A tyrosine at the end of a helix, just ahead of a short hydrophobic loop, marks the site studied here on pyrroloquinoline quinone biosynthesis protein PqqD from Alphaproteobacteria. The binder is a nanobody (VHH). All structures and outcomes below are computed predictions, and none has been checked in the laboratory.

Target sequence: MIGATSQPRLARGVRLQADRVRGGFNLLAPEHVLRVNASSVAILDLCDGQRSLDQIVDQLATNYAIDRDRIERDARALLDDLVARRMVEA

Starting nanobody: QVQLQESGGGLVQAGGSLRLSCTTSGFSIIYHPLSWFRQAPGEEREFVGAIIIAFDYTDYADSVKGRFTISRDNAKNTFYLQMNSLKTEDTAVYYCAKKRKDALTFKPEKAEYWGQGTQVTVSS

A model of the two together, with the target as the first chain:
């Protein structure tokens, strides 16, 4: 379970790529592909291995002018799932 | 280069409806908060509403809530203000705006880019 000081990043060999055919974005891993929505893209673009989760949430709340508690819930849900899938390391 | 342009303003009777468009270029409307403001003669620009497409969020000023709706067409890089049940106090020049990335609010001084404005006049 990811914590406030965790510094998430995409796992080795995982990349975010626009889907030119269907639109939207995919997370590409060596053995599989996972489609992700626009909010997930916004969150993952800040996952650079240097920002803590707390910093990511603060930056998103500022960038989008959205309630911090809502952003935190969405970010935690996404990142916990992707850590379990081994697509994000924290 | 970033551009925003409003269209669809005009003269309408009280109780009527009007739809404004804001056509944008130079950025993705999906990942940048967008807003509508209006300015009546002799007044400061006031917030009307905002849309944050990436997070499926809209917000409206109390004075227009329930009467105005913001929507978008991502393929056309365009967002809209549907104005229903118009009142004479809705008479103003309407502007669309792109929020500056480091701003926490949708205040006029926090907008990075503005359209040129479109006049809406509601007659009694």
């Amino acid at each position: 379970m990811i914590g406030a000081t965790s510094q998430p990043r995409l796992a080795r060999g995982v990349r975010l790529q626009a889907d030119r055919v269907r639109g939207g974005f995919n997370l590409l891993a060596p053995e599989h592909v996972l489609r992700v929505n626009a909010s997930s893209v916004a969150i993952l673009d800040l996952c650079d291995g240097q920002r803590s989760l707390d910093q990511i949430v603060d930056q998103l709340a500022t960038n989008y002018a959205i309630d911090r508690d809502r952003i935190e819930r969405d970010a935690r849900a996404l990142l916990d799932d992707l850590v379990a899938r081994r697509m994000v390391e924290a | 280069q970033v551009q925003l342009q409003e269209s669809g303003g005009g003269l309408v009777q009280a109780g009527g409806s009007l739809r404004l468009s804001c056509t944008t270029s130079g950025f993705s409307i999906i990942y940048h908060p967008l807003s509508w403001f209006r300015q009546a003669p002799g007044e400061e620009r006031e917030f009307v509403g905002a849309i944050i497409i990436a997070f499926d969020y809209t917000d409206y000023a109390d004075s227009v809530k329930g009467r105005f709706t913001i929507s978008r067409d991502n393929a056309k890089n365009t967002f809209y203000l549907q104005m229903n049940s118009l009142k004479t106090e809705d008479t103003a020049v309407y502007y669309c705006a792109k929020k500056r990335k480091d701003a926490l609010t949708f205040k006029p001084e926090k907008a990075e880019y503005w359209g040129q404005g479109t006049q809406v006049t509601v007659s009694s």

Residues are numbered sequentially along each chain, not by an antibody scheme. The tyrosine is target Y64, and the loop holds A65 and I66. In the starting design, the binder's CDR1 meets target A38, V41 and Y64, while CDR2 covers a surface reaching from target A38 and S39 to I66 and I71. CDR3 lies along target T62, N63 and A65. Each step makes one or two substitutions in the running best, initially the starting nanobody, and is judged against it.

Step 1, I52V, is expected to make little difference. Valine is one carbon shorter than isoleucine but is likewise branched and nonpolar, and at this CDR2 position it still rests against target Y64 and I66. Elsewhere, binder Y57 gains a contact with target I66, while binder K101 loses its contact with target N63. The starting design remains the running best.

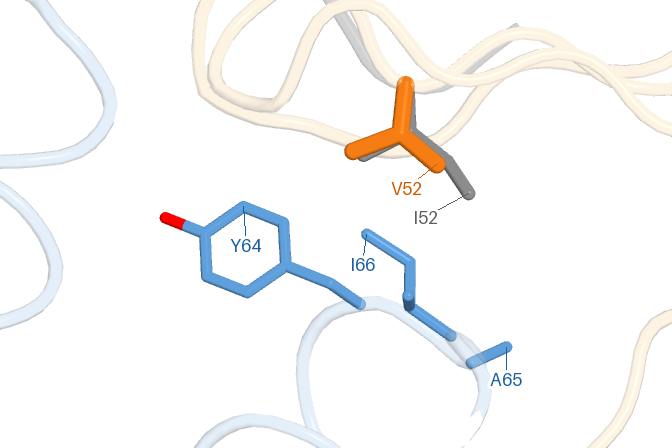
I52V beside target Y64, A65 and I66, with the old side chain in gray, the new one in orange and target residues in blue. Only one of the repeated predictions is pictured each time, with dashes for its possible hydrogen bonds; some don't hold up in repeat predictions, and the text doesn't count them.

In step 2, F55E+K101G is expected to hurt severely. Binder F55, in CDR2, ordinarily nestles among target S39, A42, Y64, I66 and I71, and binder K101, in CDR3, leans on target N63. The variant cannot be placed reliably on the target. A carboxylate in the largely nonpolar space around F55 is a plausible cause, although the glycine may also contribute. Neither substitution is kept.

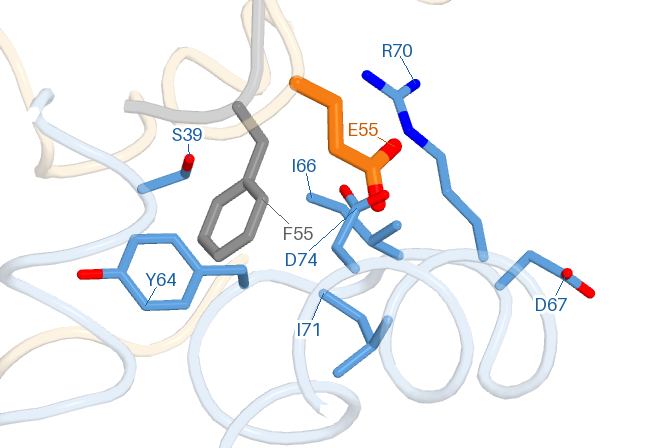
F55E, overlaid on the earlier design's pose, among target S39, Y64, I66, R70 and I71.

Step 3 makes Y31F, which is expected to help greatly. In CDR1, the tyrosine touches target A38 and V41. Phenylalanine keeps both contacts and also reaches target F25, and its backbone forms a hydrogen bond to target Y64. Removing the hydroxyl probably lets the ring settle more easily into this hydrophobic patch. The variant becomes the running best.

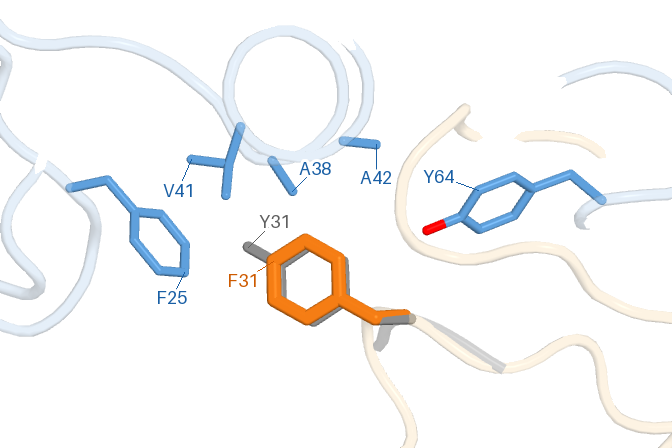
Y31F with target F25, A38, V41, A42 and Y64.

Y57F+F106Y, in step 4, is expected to hurt badly. Beforehand, binder Y57 in CDR2 only grazes target R70, and binder F106 in CDR3 sits against target A65; afterward, no dependable binding arrangement emerges. One ring loses a hydroxyl and the other gains one. Added polarity beside the target's alanine could be unfavorable, but the two effects cannot be separated, and the pair is dropped.

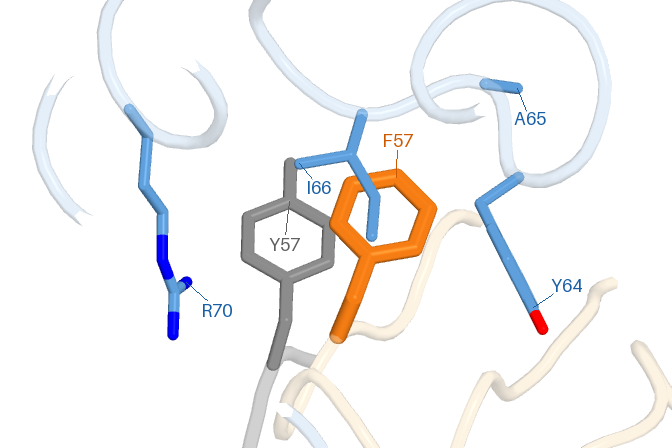
Y57F near target Y64, A65, I66 and R70.

At step 5, L104M is expected to help. Both side chains at this CDR3 position lie against target T62, so the contacts do not explain the gain. Methionine is unbranched and more flexible, and may simply fit the helix surface better. The running best now carries Y31F+L104M.

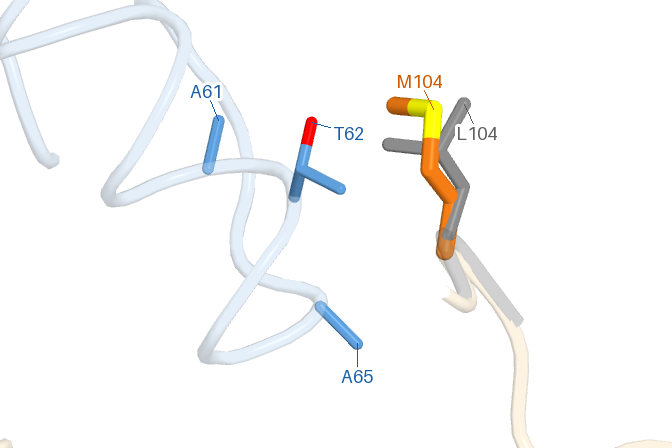
L104M next to target A61, T62 and A65.

Step 6 is the reversion F31Y, and it is expected to hurt. The restored tyrosine keeps target A38 and V41 but gives up the contact with F25 and the backbone hydrogen bond to Y64. This mirrors step 3 and supports the inference that the patch accommodates a plain phenyl ring more readily. Binder F31 stays.

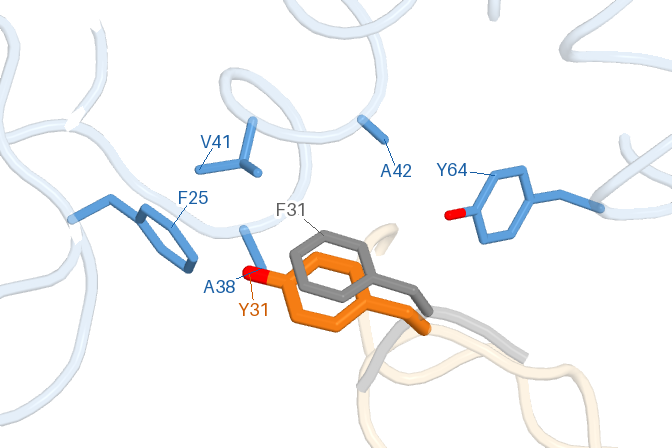
F31Y with target F25, A38, V41 and Y64.

K99L, the substitution in step 7, is expected to hurt a great deal. This CDR3 lysine donates hydrogen bonds to the backbone of target T62 and N63 and also touches A65. Its positive amine probably suits the carbonyl oxygens left exposed where the helix ends. A leucine side chain cannot make those bonds, and the variant has no trustworthy modelled complex. The lysine is retained.

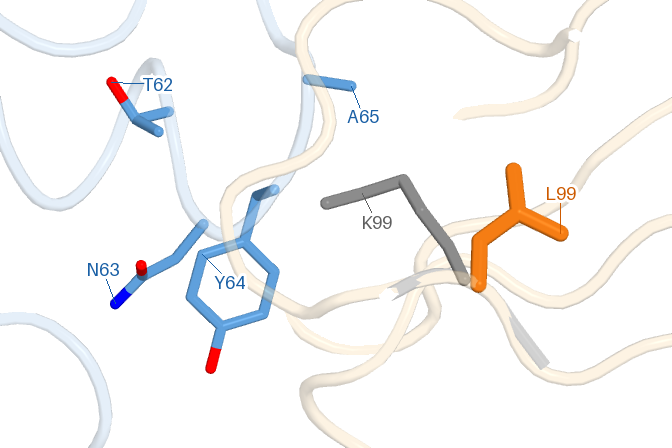
K99L, superimposed on the earlier design's pose, with target T62, N63, Y64 and A65.

Step 8 introduces I52Q and is expected to hurt sharply. The binder's isoleucine supplies a nonpolar surface for target Y64 and I66, whereas with glutamine the nanobody's placement becomes uncertain. Since valine is tolerated here, the likely problem is a longer, polar side chain whose amide is shielded from water without a suitable partner. The substitution is discarded.

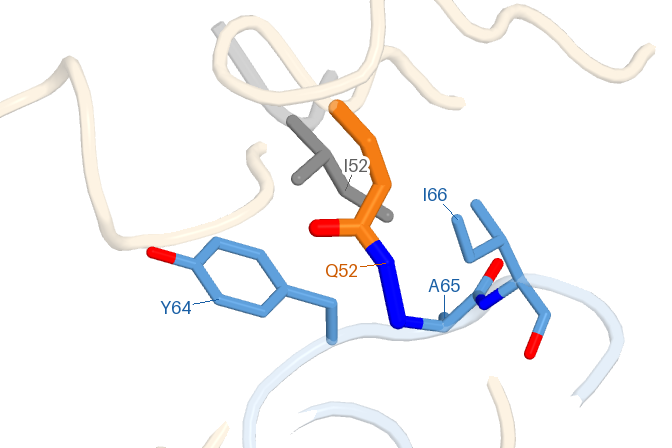
I52Q beside target Y64, A65 and I66.

In step 9, P33N is expected to hurt substantially. The CDR1 proline lies against target Y64, a common pairing of proline and aromatic rings, and the asparagine variant yields no convincing complex. The loss may reflect the missing nonpolar ring, a less constrained backbone, or both. The running best keeps its proline.

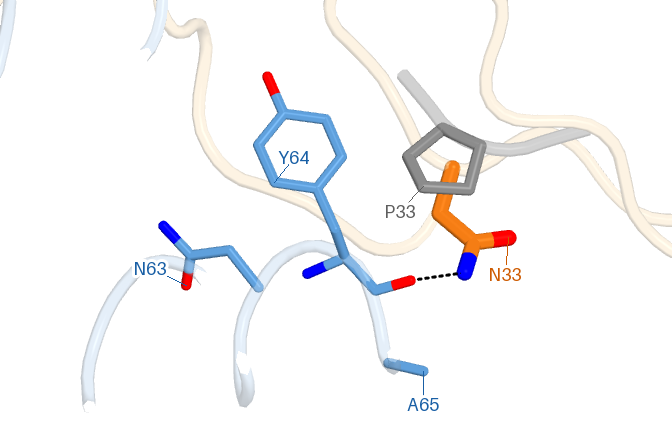
P33N with target N63, Y64 and A65.

F106L follows in step 10 and is expected to hurt heavily. Binder F106 covers target A65, but with leucine the binding geometry is unresolved. Hydrophobic character alone therefore seems insufficient, and the ring's breadth or flatness may matter, either for meeting the target or for supporting CDR3. Phenylalanine stays in place.

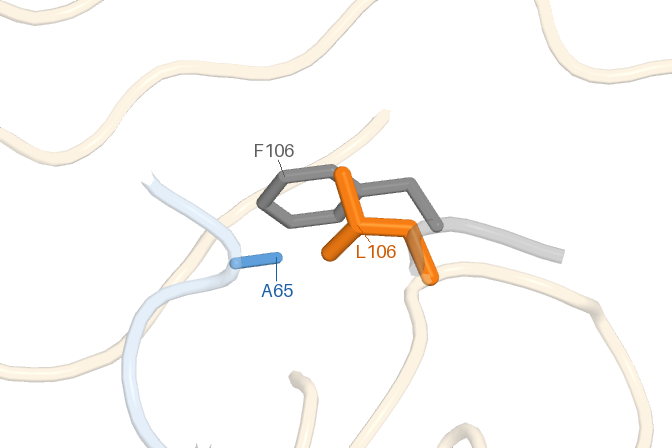
F106L next to target A65.

Step 11 combines I52V+A111M, a pair that is expected to help. Binder V52 maintains the contacts with target Y64 and I66, and binder Y57 again comes to rest on I66, this time without the loss at binder K101 seen in step 1. Position 111, in CDR3, has no consistent contact with the target as either alanine or methionine. I52V alone is neutral in the starting design, which hints at an indirect contribution from M111, but the background has since changed and neither substitution can be credited separately. Both enter the running best.

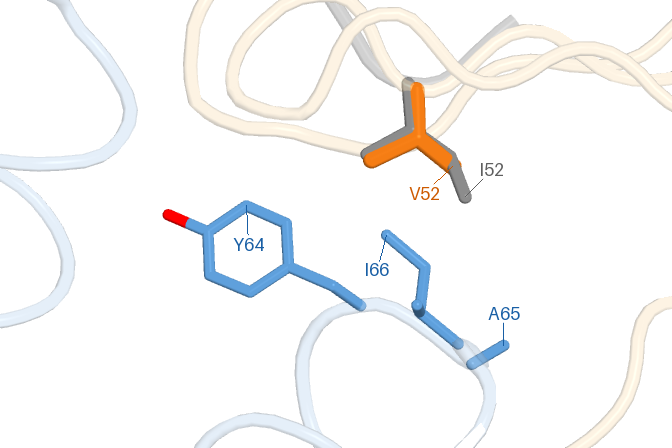
I52V with target Y64, A65 and I66.

With K101P+D102G, step 12 is expected to hurt. Binder K101 sits firmly against target N63, which the proline only brushes. Its CDR3 neighbor D102 has marginal contact with target Q59, T62 and N63, and the glycine replacing it makes a backbone hydrogen bond to N63. That bond apparently fails to offset the reduced packing or a change in the loop's preferred shape. The pair is not carried forward.

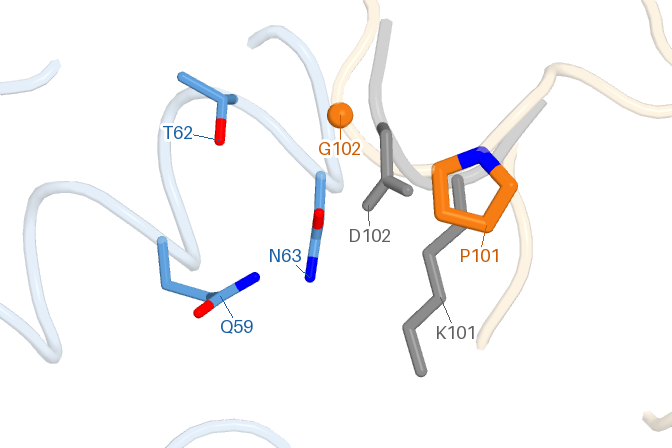
K101P+D102G alongside target Q59, T62 and N63.

Step 13, F31Y+M104K, is expected to be roughly neutral. Here the binder's tyrosine keeps everything the phenylalanine has, including the contact with target F25 and the backbone hydrogen bond to target Y64, so the hydroxyl does not always prevent that fit. Binder K104 lies against target T62 as methionine does, presumably through its aliphatic stem. Either the lysine or the substitutions from step 11 could account for the difference from step 6. The running best is unchanged.

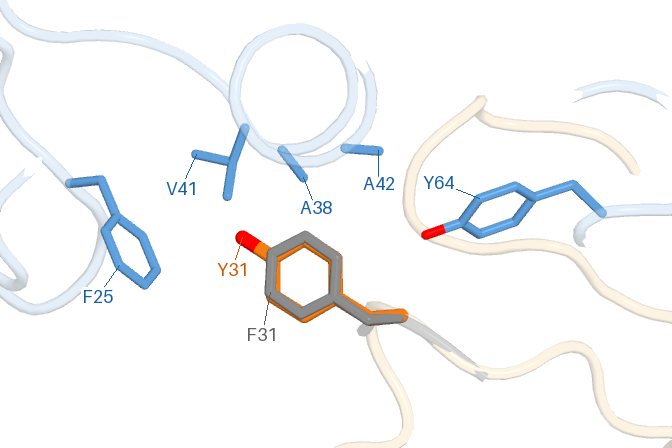
F31Y among target F25, A38, V41, A42 and Y64.

At step 14, F55V is expected to hurt markedly. The binder's phenylalanine spans target S39, A42, Y64, I66 and I71, with its backbone hydrogen-bonded to R70, and the valine variant finds no reliable position on the target. Unlike step 2, this step isolates position 55 and adds no charge, suggesting that the pocket needs bulk as well as nonpolar character. Binder F55 is kept.

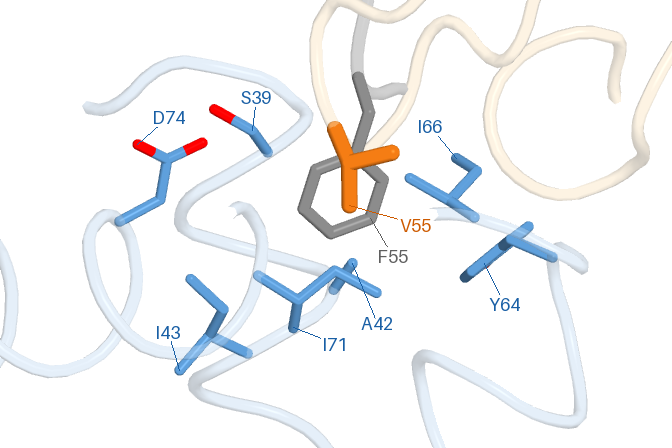
F55V with target S39, A42, Y64, I66 and I71.

H32N, in step 15, is expected neither to help nor to hurt. Although it lies between binder F31 and P33 in CDR1, this position makes no persistent contact with the target as histidine or as asparagine, which probably explains the tolerance. The running best retains histidine.

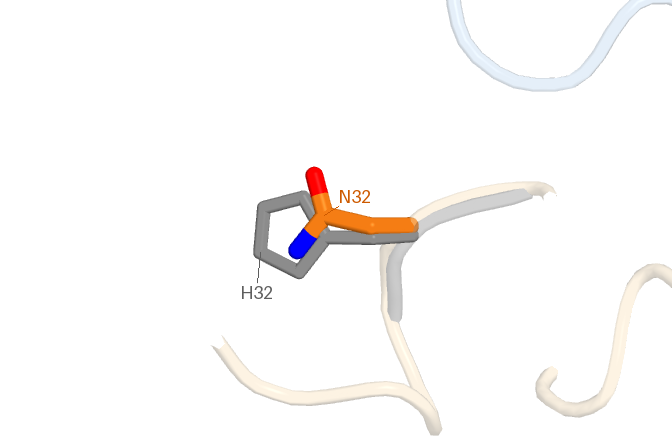
H32N in the binder, with no target residue near enough to be drawn.

Step 16 makes K99T, which is expected to hurt severely. The binder's lysine reaches the backbone of target T62 and N63, whereas the threonine variant has no credible bound arrangement. Threonine can donate a hydrogen bond, but it is short and uncharged. Taken with K99L, the result suggests that this position depends on reach, positive charge or both, and the lysine remains.

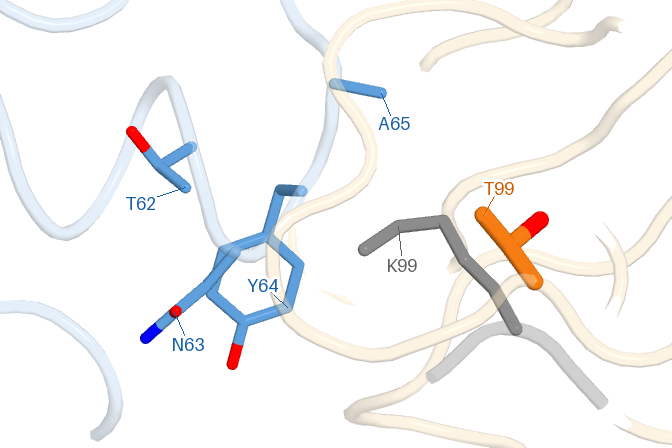
K99T near target T62, N63, Y64 and A65.

In step 17, F31E is expected to hurt greatly. The binder's glutamate loses the contacts with target F25, A38 and V41, and only a faint touch on Y64 remains in place of the hydrogen bond. A charged group that favors water is presumably a poor match for a patch that accepts aromatic rings. The substitution is rejected.

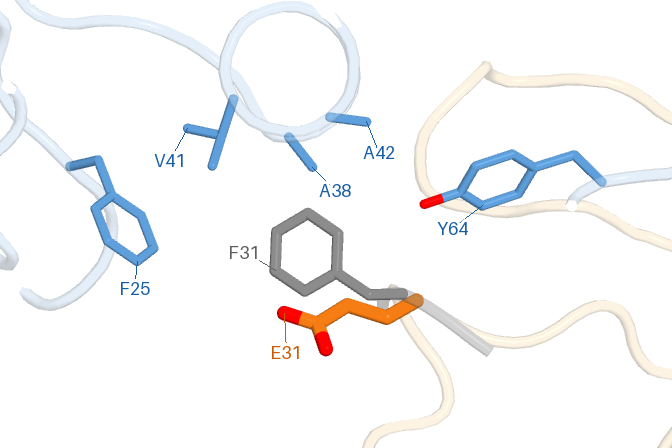
F31E with target F25, A38, V41, A42 and Y64.

The best design overall is the one from step 11. It carries Y31F+I52V+L104M+A111M and is predicted to be far better than the starting nanobody, with a confidently modelled interface.

Final nanobody: QVQLQESGGGLVQAGGSLRLSCTTSGFSIIFHPLSWFRQAPGEEREFVGAIVIAFDYTDYADSVKGRFTISRDNAKNTFYLQMNSLKTEDTAVYYCAKKRKDAMTFKPEKMEYWGQGTQVTVSS

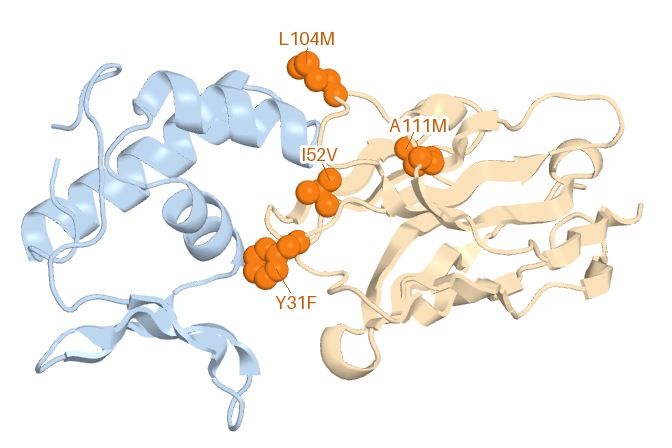
The whole final complex, with the target in pale blue, the binder in pale orange and the side chains that differ from the start as orange spheres.

For this target, the predictions favor a binder that surrounds Y64 and the adjoining loop with well-fitted nonpolar side chains. Binder position 55 calls for a large ring in the pocket lined by target A42, Y64, I66 and I71. Binder position 31 calls for an aromatic ring against target F25, A38 and V41, with phenylalanine more dependable than tyrosine. Proline is favored at binder position 33, valine or isoleucine at 52, and phenylalanine at 106, over target A65. The main polar anchor appears to be binder K99, bonded to the backbone of target T62 and N63, while binder A54, never varied, adds a backbone hydrogen bond with target S39.

Toward the edge of the interface, methionine is preferred to leucine at binder position 104, and K101 and D102 fare better than a proline and glycine pair. The predictions argue against acidic residues at the binder's hydrophobic contacts, amides at positions 33 and 52, smaller aliphatic side chains in place of F55 or F106, and shorter, uncharged replacements for K99. Even exchanges between phenylalanine and tyrosine deserve care, since a single hydroxyl can change the predicted outcome considerably.